# Minibinder variants against a Phytoplasma tRNA nucleotidyltransferase domain protein

The binder covers a mostly helical surface near the start of the target chain, where exposed aromatic and aliphatic side chains lie beside a cluster of charged, mainly basic ones. The target is the tRNA nucleotidyltransferase/poly(A) polymerase RNA and SrmB-binding domain-containing protein from Phytoplasma.

Target sequence: MLRIFYFKSKLNFSVEEKTEKFLKDNIALINKLRSFFIFREFNKILKQPYVNLTFNYLLYTKAIYCLKSLISGILFFIEYKLEIIDPDFFFIIAVYLNNKVFYDFSFPYNQRIKIIKLVALLKQKYPFLSNLNKFEISNLQKKFLKTGLF

The 68-residue minibinder meets this surface with its second and third helices, the loop between them and a C-terminal tail.

Starting design: HPIRDRLVRELEGLQDDFPAWAQSFIDDVREDFRQGIDPEAVAEYGDFDISFLRSLRARGLTLDRRPN

Predicted complex (target, then binder):
Amino acid sequence: MLRIFYFKSKLNFSVEEKTEKFLKDNIALINKLRSFFIFREFNKILKQPYVNLTFNYLLYTKAIYCLKSLISGILFFIEYKLEIIDPDFFFIIAVYLNNKVFYDFSFPYNQRIKIIKLVALLKQKYPFLSNLNKFEISNLQKKFLKTGLF
Amino acid sequence: HPIRDRLVRELEGLQDDFPAWAQSFIDDVREDFRQGIDPEAVAEYGDFDISFLRSLRARGLTLDRRPN
């Protein structure tokens, strides 16, 4: 079921109308999945070219409400309408907004340490990230992509 | 492993109707067993997806829009 969102993020196809209705009527079944499998599918989605469009589809289908503490990060990128979403930048923002992400999901040790350090730096430089506009958030991501810092 | 072989067999039975999905999940099942993920957890997730695909097939539904 989550795999539909992976294929949509990879190929940006339109889901057949009757299938989409069936998906939406049964979306709450995603809550039965262990967080390991939710996280694995979500990591696959993050690596795809149409991740931004897929975030909108997660909201549209209400699948987003089954993704535990990832909700805040996903809504952030929907609100700011960024076309490019780097996976590492996504998790830094997601943990900045809600550190429960580290309790809901198991990160590789090196990734966890990197995120902790960068979230601390981000909180120091931008204690109120919501005060930044779209251009400022986009530039923050660009700087991160170039330098690995903020 | 008997659980892996069952999941792969059931997913192969769905490949004619859902070729991209079934193959993607077969690859995941094989990788999960290679990594030593608990076989019962893999089966639980696999049975969830198999049940979903069977429900679509029983209703004559597809995953993507196709031209006539």

All structures and binding effects described here are computed predictions, not laboratory measurements. Each mutant is made from the working design, meaning the best sequence so far, and is compared with it. Swaps always refer to the binder.

## 1. F48M and F52V

With F48M and F52V together, predicted binding is weaker. In helix 3, the binder's F48 rests against target M1, L29 and L33, and its F52 against target M1, I4 and F22. Methionine trades target M1 for K32, while valine loses I4 and only grazes the rest. Binder L56 also loses target T19. Thinner hydrophobic coverage is a likely cause, though the swaps are not separated. Neither is kept.

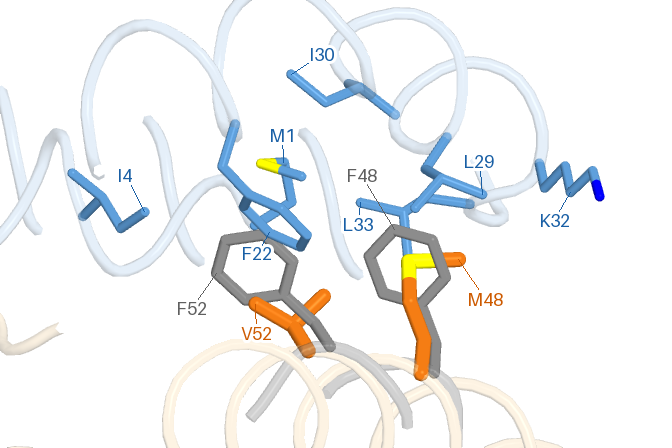
F48M and F52V, with old side chains in gray, new ones in orange and target residues, including M1, I4, F22, L29 and L33, in blue. Here and below, any dashes link polar atoms that lie close in one sampled model; the text goes by what most predictions agree on, which may be fewer bonds.

## 2. F48V and L63A

The mutant carrying F48V and L63A scores far below the working design. It shrinks both the ring lying on target M1, L29 and L33 and the tail leucine touching target I4. The mutant cannot be placed reliably on the target, so lost packing is only an inference, and neither swap can be blamed alone.

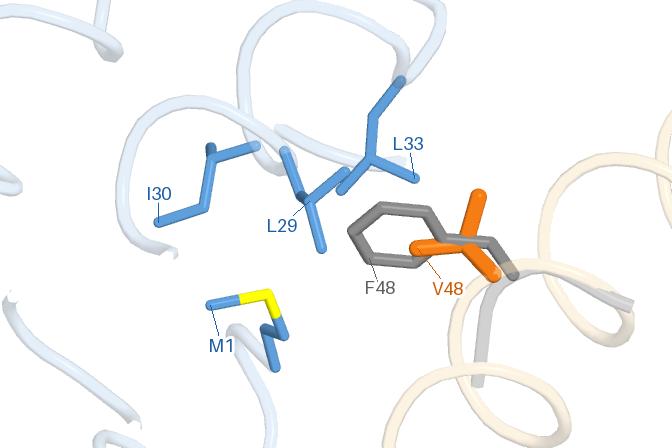
F48V beside target M1, L29, I30 and L33.

## 3. S24K

S24K underperforms in silico. The helix 2 serine hydrogen-bonds to target R3 and touches target F7. Lysine keeps F7 and reaches target Y6, but gives up the hydrogen bond and brings its positive charge close to target K44. Elsewhere, binder Y45 gains contact with R3, and binder D28 loses its packing against target R40. A small, neutral polar group seems better suited to this basic neighborhood.

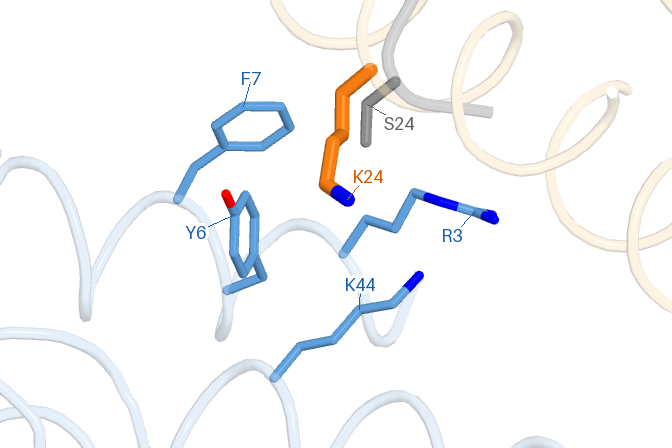
S24K with target R3, Y6, F7 and K44.

## 4. L61K

The modelled interaction gets much weaker with L61K. Leucine, early in the binder's tail, nestles against target K18 and F22. The mutant has no dependable bound structure, but lysine plausibly makes a poorer partner for the aromatic ring and may also repel K18.

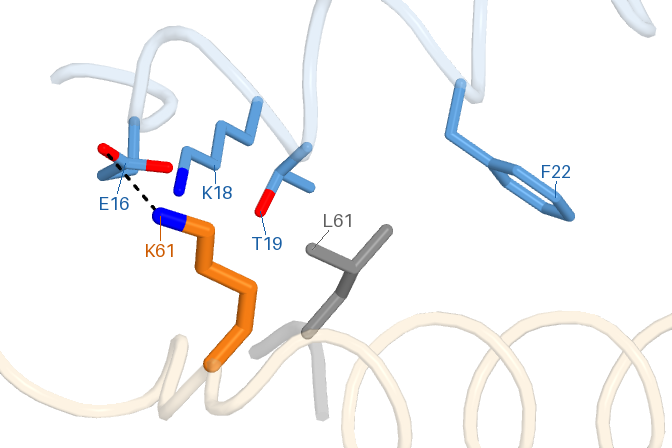
L61K near target E16, K18, T19 and F22.

## 5. F52I

F52I scores far below the working design. The phenylalanine spans target M1, I4 and F22, and with isoleucine the binder's placement becomes uncertain. Hydrophobicity alone appears insufficient here, perhaps because a shorter, branched side chain lacks the reach and flat face of the ring.

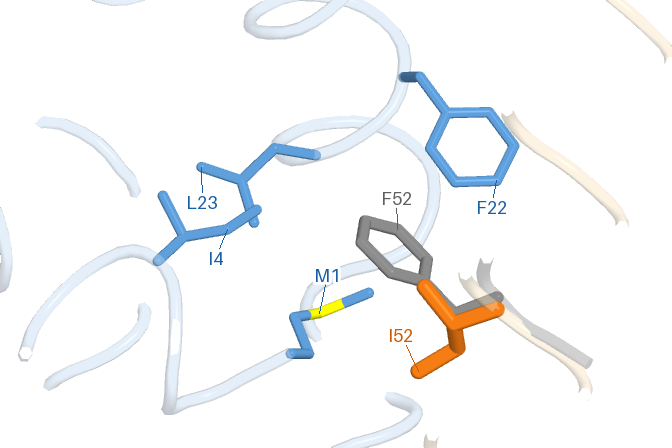
F52I among target M1, I4, F22 and L23.

## 6. D28K

Predicted binding is far weaker after D28K. From helix 2, the aspartate forms salt bridges with target R3, R40 and K44, although target E41 is also close. No reliable complex emerges for the mutant. Reversing the charge probably turns attraction to the basic cluster into repulsion that E41 cannot offset.

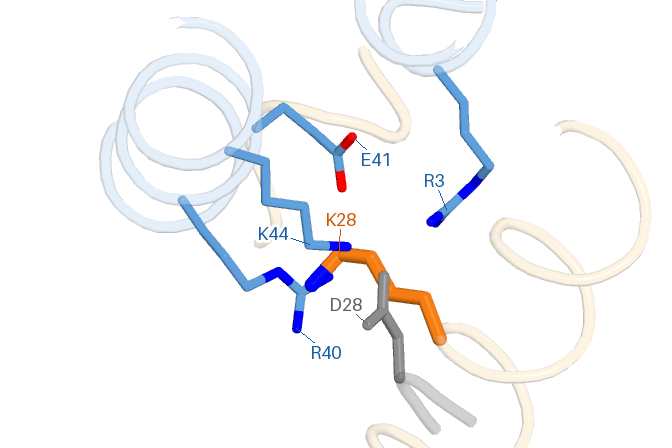
D28K, laid onto the earlier design's pose, with target R3, R40, E41 and K44.

## 7. R59L

R59L leaves predicted binding about the same. Arginine and leucine both lean on target F22 from the end of helix 3, which suggests that this contact does not need a charge. The working design keeps arginine.

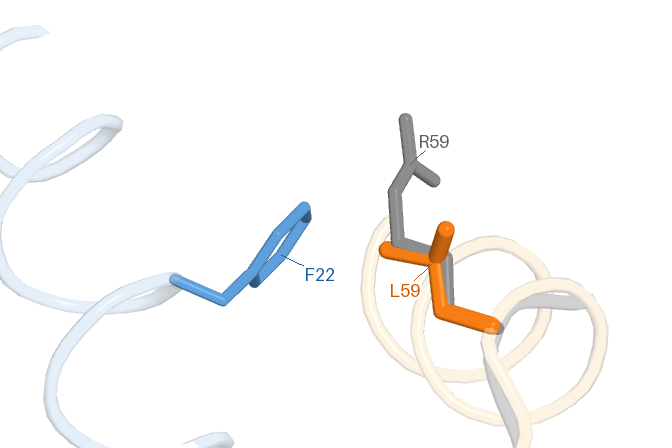
R59L next to target F22.

## 8. A41E and F52G

Combining A41E with F52G makes the modelled interaction much weaker. The binder's alanine fits against target R34 and F37, and its phenylalanine covers target M1, I4 and F22. Glycine removes that ring and may loosen helix 3, while glutamate may crowd the alanine's site. The result agrees with F52I, but the mutant's contacts are uncertain and the share due to A41E is unknown.

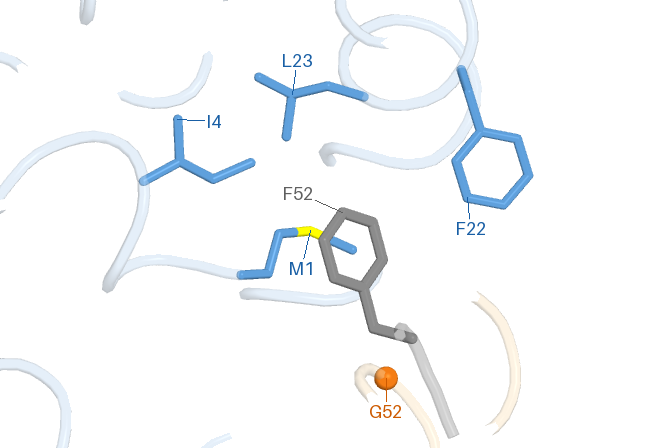
F52G, superimposed on the earlier design's pose, with target M1, I4, F22 and L23.

## 9. L61Q

The L61Q mutant underperforms in silico. Its position on the target is too uncertain to say what replaces leucine's packing against target K18 and F22. Since neutral glutamine and charged lysine both do worse, the loss of a nonpolar side chain probably matters, and charge may explain lysine's larger penalty.

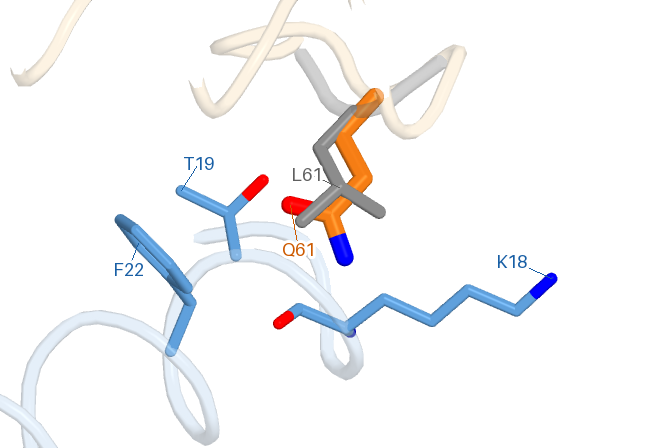
L61Q alongside target K18, T19 and F22.

## 10. D32G

With D32G, the design scores far lower. The helix 2 aspartate forms a salt bridge with target R40, which glycine cannot make. Glycine also favors helices poorly, so lost charge pairing and a less stable helix could both contribute. There is no trustworthy model of the mutant complex to distinguish them.

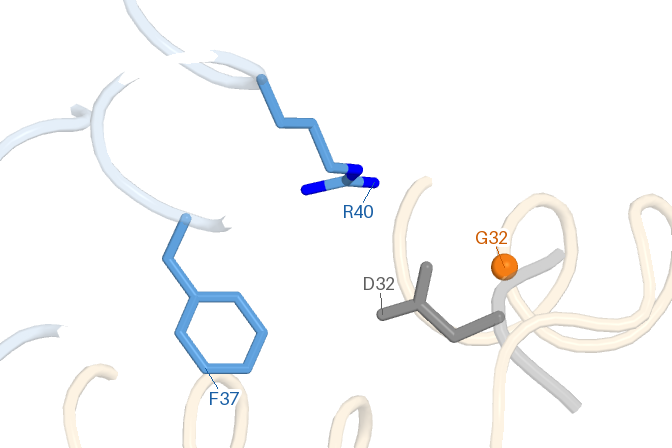
D32G with target F37 and R40.

## 11. W21Y

W21Y outperforms the working design in silico by a wide margin. Tryptophan in helix 2 lies against target M1, R3, I4 and F7. Tyrosine holds on to R3 and F7 and adds a hydrogen bond to the backbone of M1. A smaller ring with a hydroxyl at its tip seems to suit the site by combining packing with a polar anchor. W21Y is carried forward.

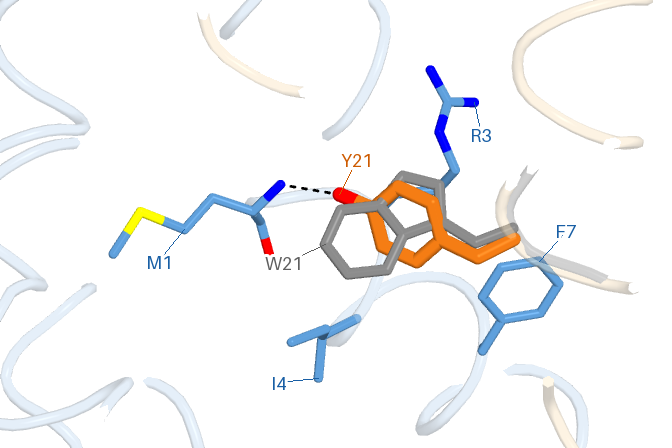
W21Y amid target M1, R3, I4 and F7.

## 12. F25A

Predicted binding is stronger with F25A. The helix 2 phenylalanine presses on target R3, which alanine hardly reaches. Binder D28 regains the salt bridge to target R40 seen in the starting design, and binder F48 picks up target I30. Meanwhile, binder D49 loses its hydrogen bond to the target's M1 backbone, and binder F52 loses target I4. Removing bulk may let the helices settle better, though these mixed changes give no clear explanation. F25A joins W21Y in the working design.

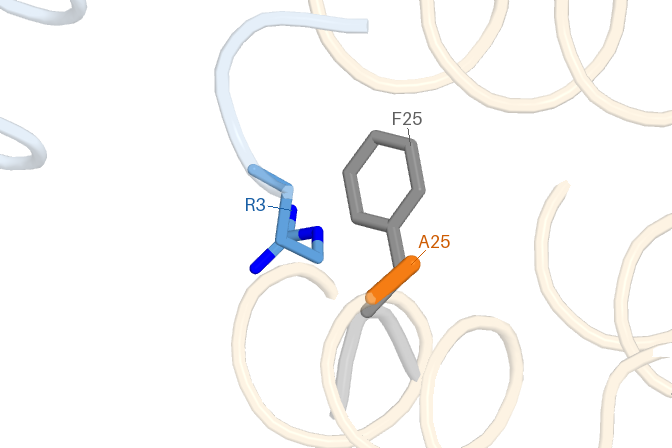
F25A beside target R3.

## 13. I37N and Y45V

Together, I37N and Y45V score below the working design. The loop isoleucine sits against target F36, which asparagine only brushes. In helix 3, tyrosine contacts target L33 and F37 and hydrogen-bonds to target E41, whereas valine retains just F37. Binder F48 also loses target I30. Both swaps thin the interface, so either could be responsible, and neither is kept.

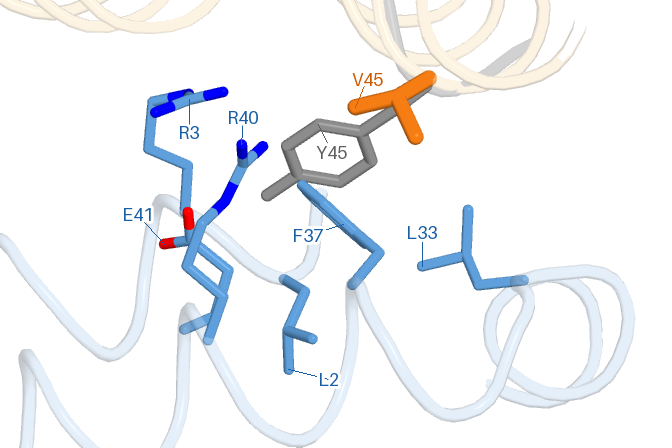
Y45V with nearby target residues, including L33, F37 and E41.

## 14. A20V

A20V makes no appreciable difference to the modelled interaction. Alanine in helix 2 already touches target F7, and the larger valine finds no further partner. Alanine stays.

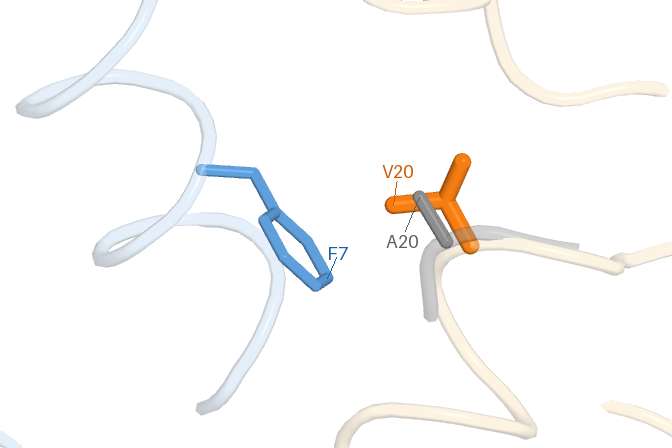
A20V next to target F7.

## 15. D64I

The D64I mutant scores about level with the working design. Both side chains lie against target F13 from the binder's tail. Their very different chemistry suggests that this position is undemanding, and the swap is not adopted.

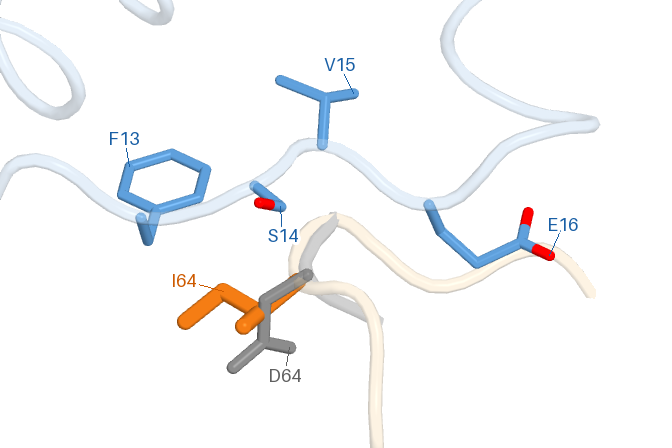
D64I along target F13, S14, V15 and E16.

## 16. L56A and L63F

The modelled interaction gets weaker when L56A is paired with L63F. Binder L56 in helix 3 contacts target T19 and F22, while alanine merely skims F22. In the working design, L63 makes a backbone-to-backbone hydrogen bond with target E16, and phenylalanine instead rests on target I4 and T19. Added packing around target R3 does not appear to compensate. Either the smaller helix residue or a shifted tail could explain the drop, and both leucines stay.

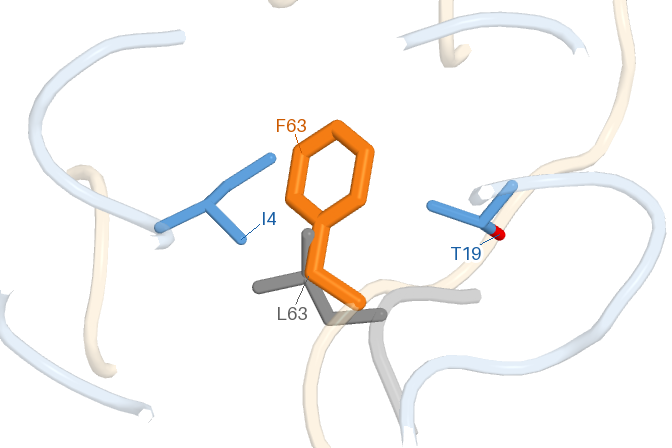
L63F with target I4 and T19.

## 17. T62E

Predicted binding is essentially unchanged by T62E. This tail position makes a backbone hydrogen bond to target T19 before and after the swap, which may be why the side chain matters little. Threonine is retained.

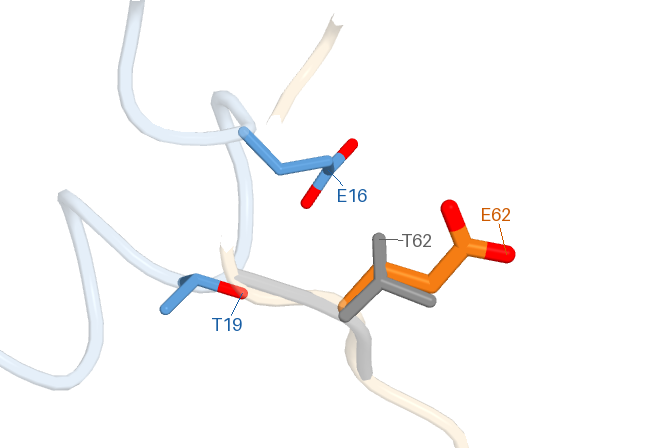
T62E near target E16 and T19.

## 18. R59H and R65I

The mutant with R59H and R65I scores above the working design. Histidine preserves the contact with target F22. At position 65, arginine's packing and backbone hydrogen bond with target S14 give way to isoleucine lying against target F7 and F13. Binder L63 takes over from D64 in touching F13, and binder F52 recovers target I4. The new hydrophobic contacts are a plausible cause, but neither swap is tested alone. Both enter the working design.

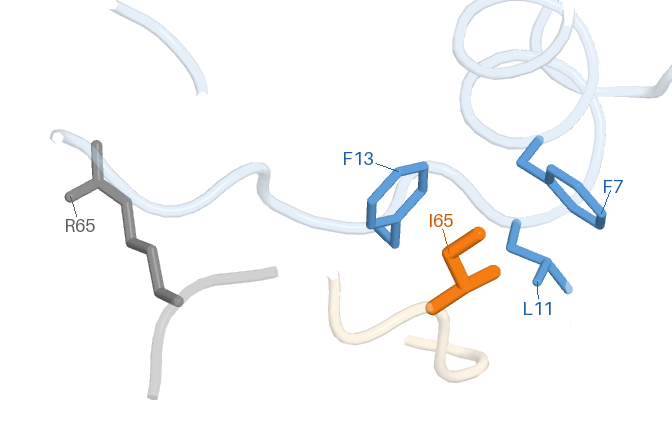
R65I, with the old binder laid onto the new pose, beside target F7, L11 and F13.

## 19. Y45R

Y45R underperforms heavily in silico. The tyrosine lies across target L33, F37 and E41 and hydrogen-bonds to E41. Arginine could in principle pair with that glutamate, yet the mutant yields no convincing bound arrangement. It may fit the hydrophobic surface poorly or be repelled by target R3 and R40. Tyrosine stays.

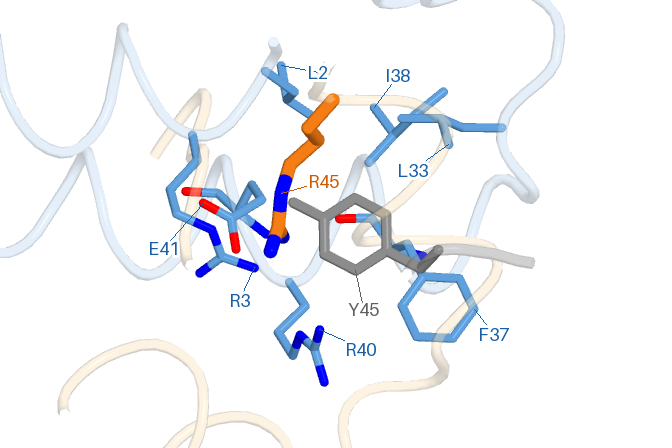
Y45R, overlaid on the earlier design's pose, with target residues including R3, L33, F37, R40 and E41.

## The final design and what the target wants

The best design overall is mutant 18, which carries W21Y, F25A, R59H and R65I. Its predicted binding is far stronger than that of the starting design, and its interface is modelled with confidence.

Final sequence: HPIRDRLVRELEGLQDDFPAYAQSAIDDVREDFRQGIDPEAVAEYGDFDISFLRSLRAHGLTLDIRPN

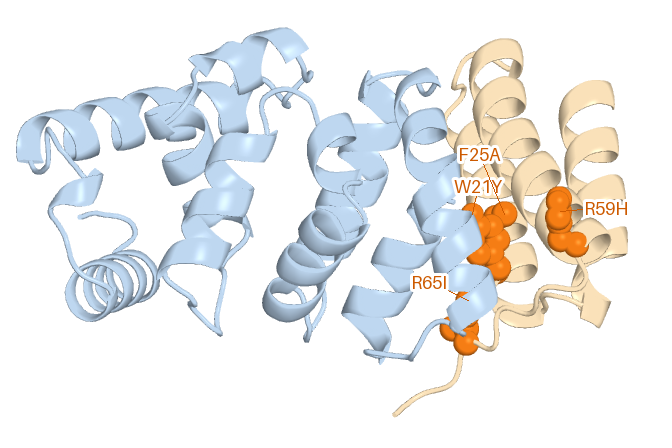
The whole final complex, with the target in pale blue, the binder in pale orange and side chains that differ from the start as orange spheres.

The predictions favor an aromatic face on binder helix 3. F52 spans target M1, I4 and F22, while Y45 covers target L33 and F37 and hydrogen-bonds to target E41. Binder F48 and L56 extend this hydrophobic face, although their evidence comes only from paired swaps. In the tail, leucine is preferred at 61, against target K18 and F22, and isoleucine at 65 appears to suit target F7 and F13.

On helix 2, the predictions favor tyrosine at 21 to reach the target's M1 backbone, small residues at 24 and 25, and acidic residues at 28 and 32 facing the target's basic cluster of R3, R40 and K44. Binder positions 20, 59, 62 and 64 tolerate the swaps tried. The changes to avoid, on this computed evidence, are positive charge at 24, 28 or 45, glycine at 32, a polar side chain at 61 and loss of the ring at 52.